# Substitutions in a minibinder against a bacterial DOMON-like domain-containing protein

Target sequence: MNAIDHLLRPFPTPGIPPALRLTARIARCSRSLAIDFELHGKVADLTFPARSEAPARRHGLWEESCFEFFLAAPHSYSYFEFNLSPSGHWNVYRFTGYRQGMREVEAFESLPFATRLRPDSFLLSLALDLDPLFETVHPLDVAISAVIRHHDGGTSWWALAHPAAQPDFHHRDGFTLRV

Starting minibinder sequence: NDDDERRELQKQALIYFFALSRLAAYDPEFAKIFKKLAEKLEKADDVDDLKELLRIFESFLDEAEERE

Here is the predicted structure of the unmutated complex.
């Protein structure tokens, strides 16, 4: 078991790269999983939604700044997507294949996570049970990503890997970690 | 009930594990201790082991907070 900081890379665009550093850590203990996101940079240049007093399931969180990870059984076309808003709002989807058959995972009634916002950093910390997703203990292929909205109207896409010519967090070649 | 408690303790232990890893990044002597704590977490599979490990984790986190 380790707590390696995995670098998220911005999708290449013409011009000056965003002045941000994003990392994630992921660890597993049996059927429990924890993931941290760390963003370092000038948060005033980003459009983060304010922390809600009543976090809830929401659809379409990627339309604002959103932290994401994906879980798949090895050799499976099916996968799960987790969306985590800086506001505390969340969703979990199951896909039966690449961008196919999306449905919310209703077994999750809540998904609480902690956030810490500072002028030069943002932290997000989640721990969860895997029982609603998988019947047995097996390795998981993992992708980690983020959509970051900038106050100047721009968007940047961050991931462990960018295997396609456009930002594509669902591309299975981007599931580069195993836990 | 025991499965539910064990899973909550595991989740808390993983959260503390990440906090301790941040301390280990800046203190090479603690990094050696942290490696041993990581091995203990991998082996902890019942409620009593997890409770003891959490007490150890909390002790290190409390000590680090007092130095600040």

All structures and binding effects described here are predicted by computation, not measured.

## Gln10Arg

Replacing Gln10 in the binder's first helix with arginine leaves predicted binding essentially unchanged. Glutamine packs against the target's Cys29 and hydrogen-bonds to Ser32. Arginine keeps the Cys29 contact and reaches Ser30, but gives up the hydrogen bond. The exchange appears to be an even one, and the starting design remains the running best.

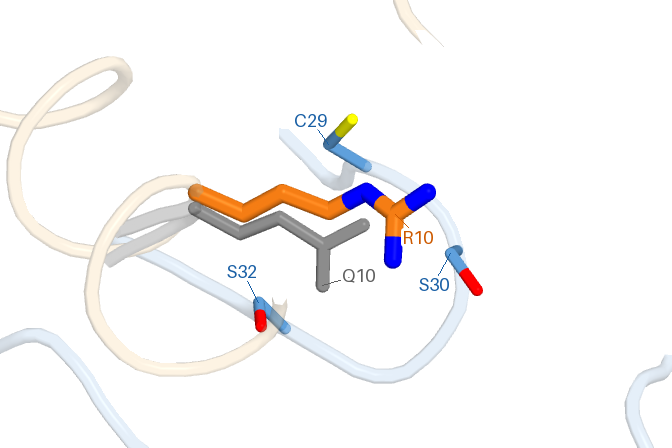
Gln10Arg beside target Cys29, Ser30 and Ser32, with the old side chain in gray, the new one in orange and target residues in blue. Dashes in these pictures mark polar contacts in a single prediction; some don't hold up in repeat predictions, and the text doesn't count them.

## Phe17Tyr

Predicted binding is reduced in the Phe17Tyr mutant. Phe17, on the first helix, rests on Met1, Asn2 and Ala3 at the target's N-terminus. Tyrosine packs on Met1, Ala3 and Ala27 and adds hydrogen bonds to the backbone of Met1 and Ala3. These contacts look favorable and do not explain the loss. One possibility is that the new bonds fail to repay the cost of stripping water from the hydroxyl group. Phenylalanine stays.

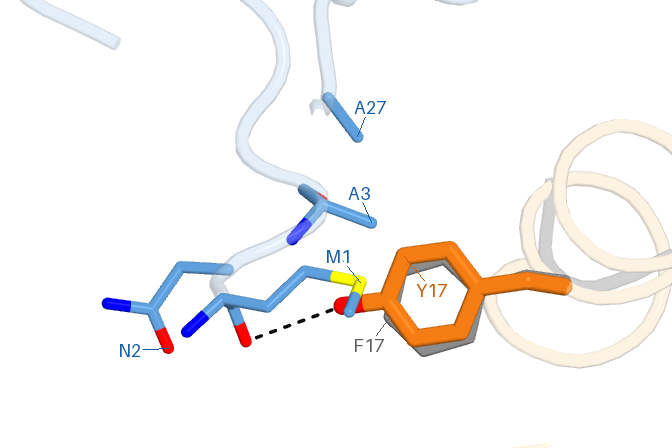
Phe17Tyr with target Met1, Asn2, Ala3 and Ala27.

## Leu41His

Histidine in place of Leu41, on the binder's second helix, greatly reduces predicted binding. Leucine lies against the target's Met1, a natural pairing of two flexible, nonpolar side chains. The mutant has no reliable modelled position on the target, so its contacts cannot be read. A flat, polar imidazole is probably a poor substitute for leucine's hydrocarbon surface, and the substitution is dropped.

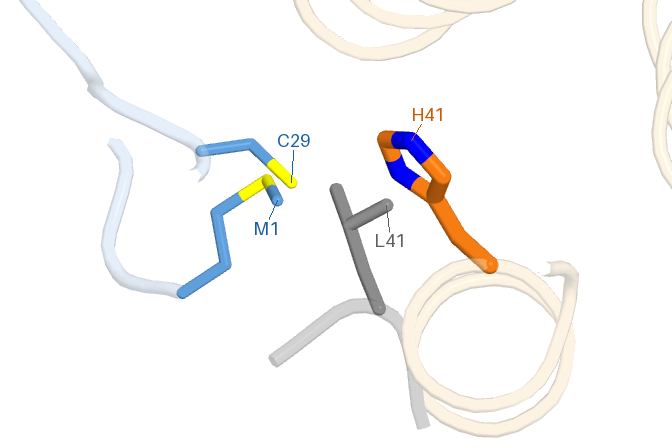
Leu41His near target Met1 and Cys29.

## Phe18Ser

The Phe18Ser substitution causes a large drop in predicted binding. From the first helix, Phe18 spreads over the target's Ala3 and the strand residues Arg25, Ile26, Ala27, Ala34, Ile35 and Asp36, and it also makes a backbone hydrogen bond with Arg25. With serine, no dependable binding arrangement emerges. A small, polar side chain presumably leaves too much of this patch uncovered. The starting design is still the running best.

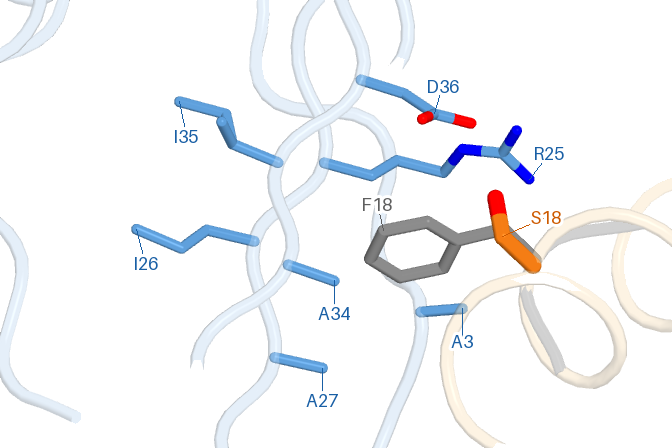
Phe18Ser, laid onto the earlier design's pose, with target Ala3, Arg25, Ile26, Ala27, Ala34, Ile35 and Asp36.

## Ile15Leu

Changing Ile15 to leucine improves predicted binding. Both isomers pack from the first helix onto Ala127 in a target strand, so the contacts alone do not account for the gain. Isoleucine branches at the beta carbon, close to the backbone, whereas leucine branches one carbon farther out and is generally more comfortable in a helix. Either a closer fit or a steadier helix could be responsible. The Ile15Leu mutant becomes the running best.

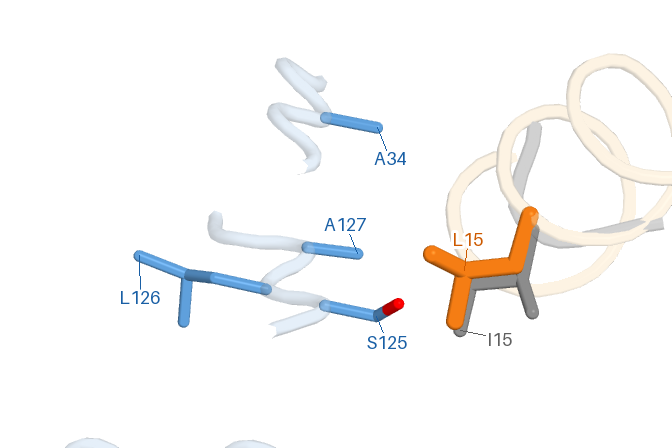
Ile15Leu with target Ala34, Ser125, Leu126 and Ala127.

## Lys11Ala

Predicted binding falls sharply when Lys11 is shortened to alanine. In the running best, this first-helix lysine lies along the target's Ala127, Leu128 and Asp129 and forms a salt bridge with Asp129. Alanine only grazes Ser32 and Ala127. The binder's Arg7 picks up a salt bridge to Asp129 and a backbone hydrogen bond with Ser32, but these evidently do not compensate. Lysine seems to be useful for both its long stem and its charged tip, and it is retained.

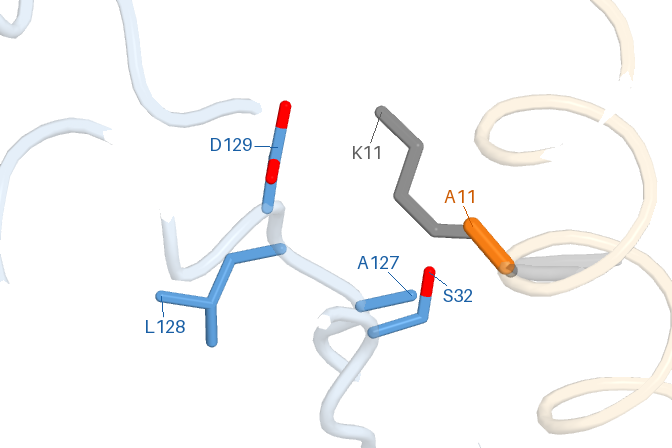
Lys11Ala with target Ser32, Ala127, Leu128 and Asp129.

## Arg7Lys

Lysine at position 7 leaves predicted binding greatly reduced. Arg7, early in the first helix, packs on the target's Asp129 and forms a salt bridge with Asp131, which lies in a target helix. Lysine holds no lasting contact with the target, and the binder settles in a different pose. Since the charge is the same, the difference may lie in arginine's longer reach and broad guanidinium group, which can engage both oxygens of a carboxylate. Arg7 is kept.

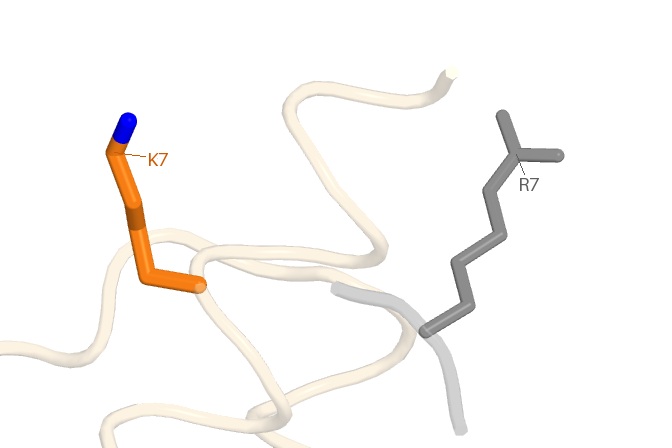
Arg7Lys, with the old binder laid onto the new pose and no target residue near enough to be drawn.

## Glu39Asp

The Glu39Asp mutant shows no appreciable change in predicted binding. Position 39 is on the binder's second helix, and neither side chain makes steady contact with the target. Shortening a residue outside the interface while preserving its charge would be expected to matter little. Ile15Leu remains the running best.

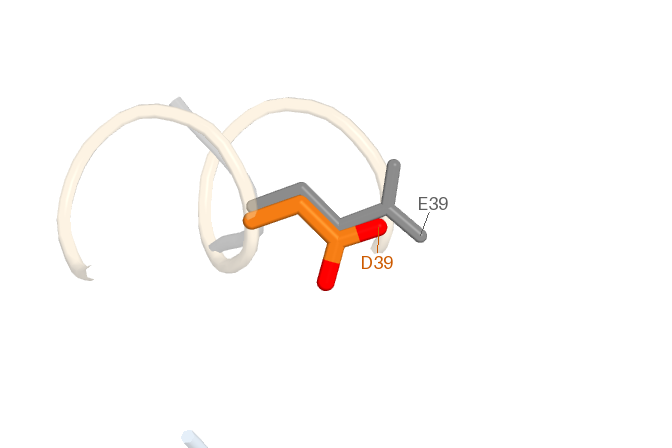
Glu39Asp, with no target residue near enough to be drawn.

## Phe18Leu

With leucine in place of Phe18, predicted binding is improved. Leucine keeps the packing on the target's Arg25, Ala34, Ile35 and Asp36, while the contacts with Ala3, Ile26 and Ala27 and the backbone hydrogen bond with Arg25 disappear. Elsewhere on the binder, Phe17 leaves Asn2, but Leu15 gains Ser125 and Leu126, and Gln10 now packs on Ser32.

These shifts suggest that the smaller side chain lets the first helix sit more snugly on the target's strands. Unlike serine, leucine still offers a substantial nonpolar surface. Ile15Leu+Phe18Leu is the new running best.

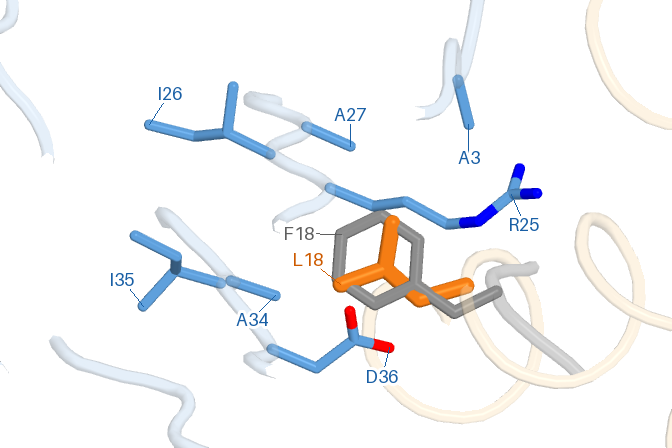
Phe18Leu with target Ala3, Arg25, Ile26, Ala27, Ala34, Ile35 and Asp36.

## Leu41Val

Valine at position 41 reduces predicted binding. In the running best, Leu41 touches both Met1 and Cys29 of the target. The shorter valine reaches only Met1, and the binder's Leu14 also loses its contact with Ala27. Taken with the histidine mutant, this suggests that the position needs both nonpolar character and leucine's reach. Leu41 stays.

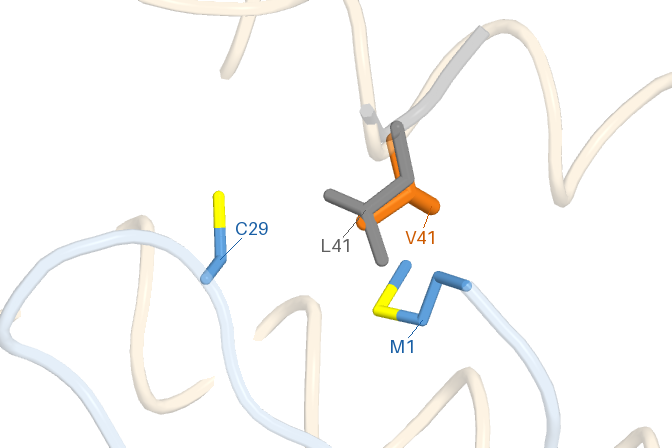
Leu41Val with target Met1 and Cys29.

## Lys11Ala, revisited

Made this time in the Ile15Leu+Phe18Leu design, Lys11Ala again greatly reduces predicted binding. Lysine's packing along the target's Ala127, Leu128 and Asp129 and its salt bridge to Asp129 give way to glancing contacts with Ser32 and Ala127. The binder's Leu18 gains Ala27, and its Glu8 no longer sits near the like-charged Asp129, but neither change makes up the loss. The need for Lys11 holds in both backgrounds, so the running best is unaltered.

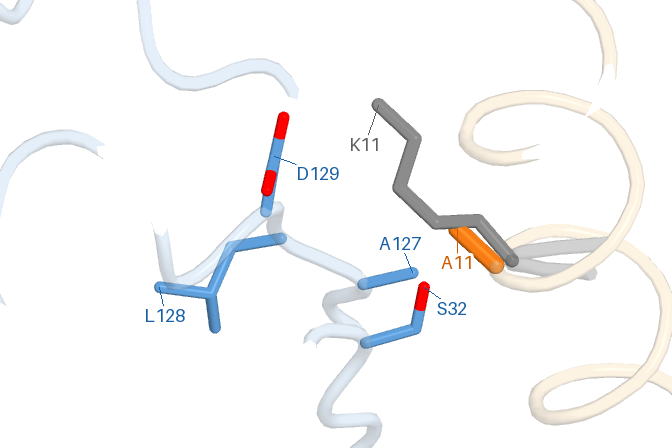
Lys11Ala in the Ile15Leu+Phe18Leu design, with target Ser32, Ala127, Leu128 and Asp129.

## Lys11Phe

Putting phenylalanine at position 11 lowers predicted binding by a wide margin. The ring packs on the same target residues as lysine, Ala127, Leu128 and Asp129, and on Ser32 as well, but it cannot form the salt bridge. The binder's Arg7 gains packing on Asp129, while Leu14 loses Met1 and Arg28.

Bulk alone therefore does not replace lysine. Both alanine and phenylalanine remove the positive charge beside Asp129, which points to that pairing as a likely common cause, although the ring may also disturb neighboring packing. Lysine is kept.

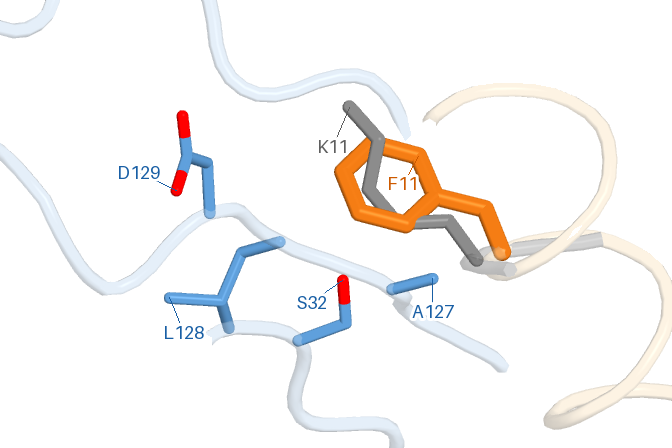
Lys11Phe with target Ser32, Ala127, Leu128 and Asp129.

## Leu15Lys

The Leu15Lys mutant has greatly reduced predicted binding. Leu15 covers Ser125, Leu126 and Ala127, an uncharged stretch of target strand. With lysine there, the binder cannot be placed on the target with confidence. A plausible reason is that the substitution pushes a charge into a closely packed site with no acidic partner. The running best keeps Leu15.

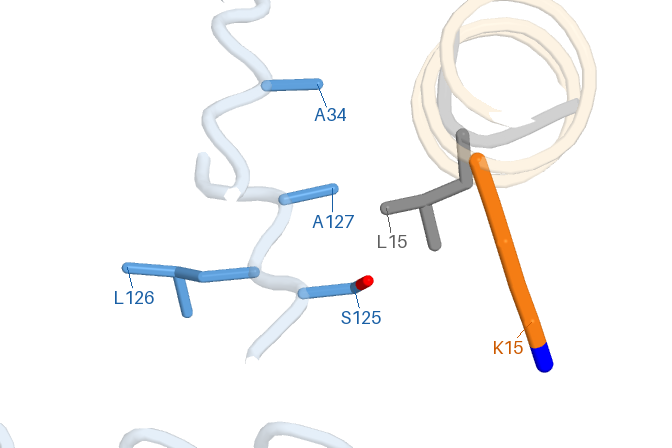
Leu15Lys, laid onto the earlier design's pose, with target Ala34, Ser125, Leu126 and Ala127.

## Leu15Gln

Glutamine at position 15 brings a steep decline in predicted binding. Where leucine packs on the target's Ser125, Leu126 and Ala127, glutamine only brushes Ala34, Ser125 and Ala127. A new contact between the binder's Leu18 and Ala27 does not offset this. Glutamine is neutral and close to leucine in size, so the site appears to disfavor polar groups in general, and not just charge. Leucine stays.

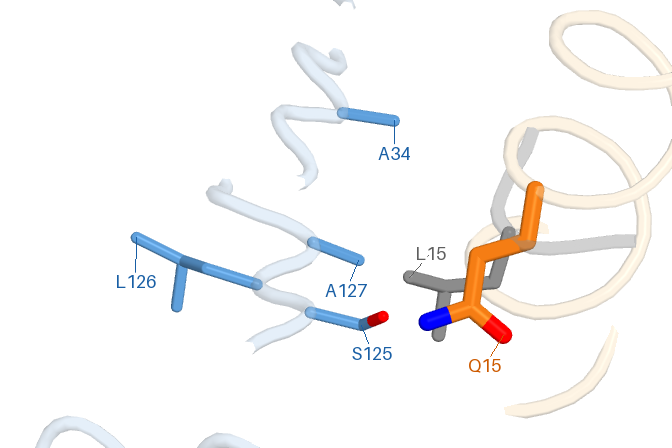
Leu15Gln with target Ala34, Ser125, Leu126 and Ala127.

## Leu14Phe

Predicted binding is much reduced when Leu14 becomes phenylalanine. This first-helix leucine sits in the middle of the interface, touching the target's Met1 and the strand residues Ala27, Arg28, Cys29, Ser32, Leu33 and Ala34. Phenylalanine keeps the other contacts but loses Ala27 and Leu33. The rigid ring probably cannot settle as deeply against the strands, so a larger hydrophobic residue ends up fitting less well. The substitution is not carried forward.

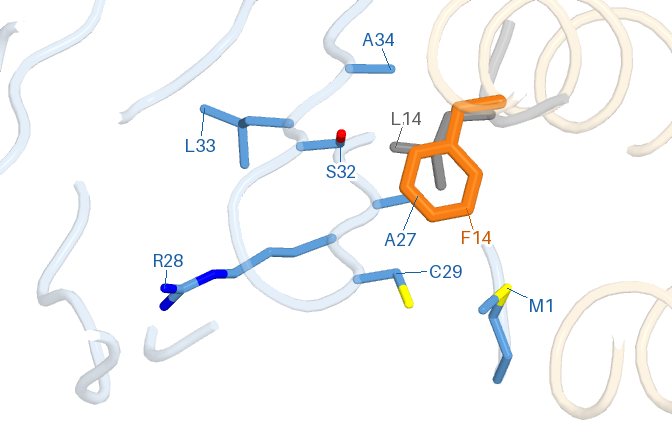
Leu14Phe with target Met1, Ala27, Arg28, Cys29, Ser32, Leu33 and Ala34.

## Arg22Ile

Exchanging Arg22 for isoleucine leaves predicted binding about where it was. This first-helix arginine forms salt bridges with the target's Asp36 and Glu38, but it also packs against the positively charged Arg25. Isoleucine keeps only the packing on Arg25. Elsewhere, the binder's Ser21 loses its hydrogen bond to Arg25, and Leu14 loses Met1. Relief of the charge repulsion may balance these losses, or the salt bridges may contribute little to begin with. With no clear gain, the running best keeps Arg22.

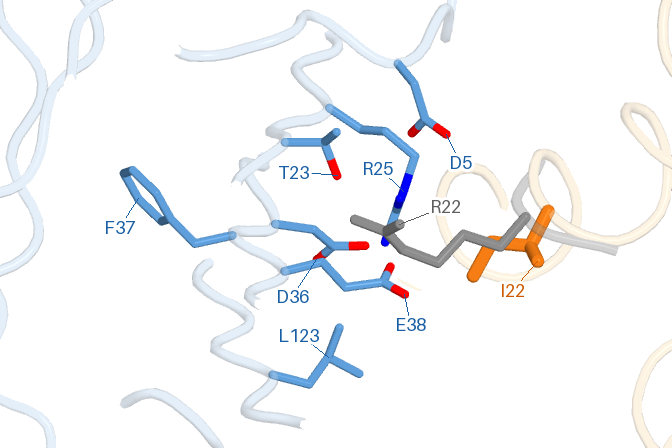
Arg22Ile with target Asp5, Thr23, Arg25, Asp36, Phe37, Glu38 and Leu123.

## Leu15Phe

The Leu15Phe substitution reduces predicted binding. Phenylalanine retains leucine's contacts with the target's Ser125 and Ala127 but not Leu126. The binder's Leu18 gains Ala27, while Lys11 loses its salt bridge to Asp129, suggesting that the ring nudges the helix out of position. The penalty is milder than with lysine or glutamine, consistent with a site that prefers a nonpolar residue and then discriminates by shape. Leu15 is retained.

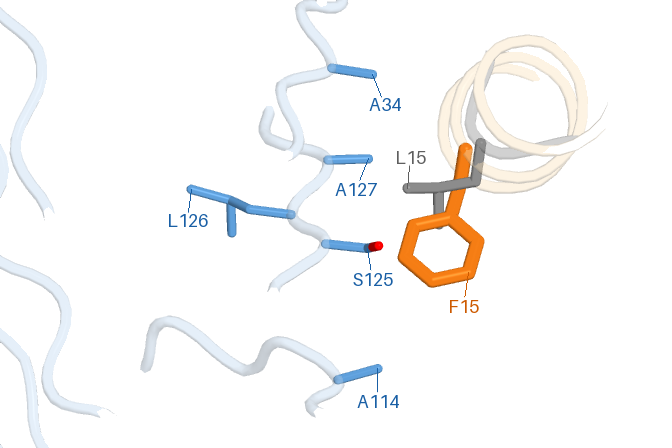
Leu15Phe with target Ala34, Ala114, Ser125, Leu126 and Ala127.

## The final design

The best design overall is Ile15Leu+Phe18Leu. Its predicted binding is greatly improved over the starting design, and its interface is modelled with confidence.

Final minibinder sequence: NDDDERRELQKQALLYFLALSRLAAYDPEFAKIFKKLAEKLEKADDVDDLKELLRIFESFLDEAEERE

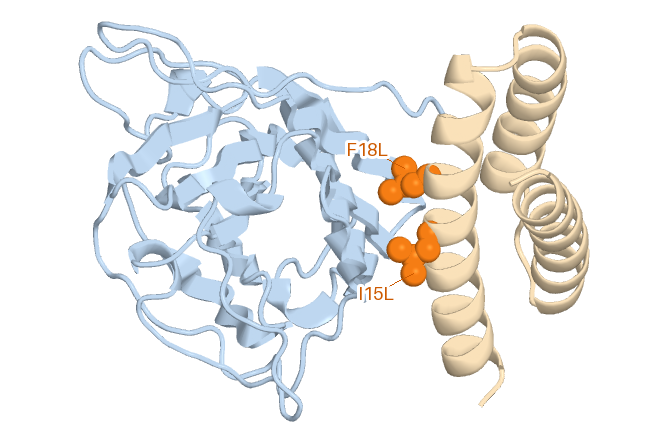
The final complex, with the target in pale blue, the binder in pale orange and the substituted side chains, Leu15 and Leu18, as orange spheres.

## What this target wants from a binder

The predictions favor a helix that lays a row of leucines across the target's strands: Leu14 against Ala27 to Cys29 and Ser32 to Ala34, Leu15 against Ser125 to Ala127, and Leu18 against Arg25 and Ala34 to Asp36. Phenylalanine does less well than leucine at each of these positions, and the polar or charged residues tried at 15 and 18 are very costly. Beside this row, the target's N-terminus is better served by phenylalanine than tyrosine at binder position 17. At position 41, leucine spans Met1 and Cys29 and is preferred to the shorter valine or the polar histidine.

The predictions also favor two specific positive side chains, Arg7 for the target's Asp131 and Lys11 for Asp129. Removing the charge at 11, or even exchanging arginine for lysine at 7, is best avoided. Binder positions 10, 22 and 39 tolerate the substitutions tried, even though one of them removes salt bridges. Overall, this target is predicted to reward well-fitted aliphatic side chains and precisely placed charges more than extra bulk or additional hydrogen bonds.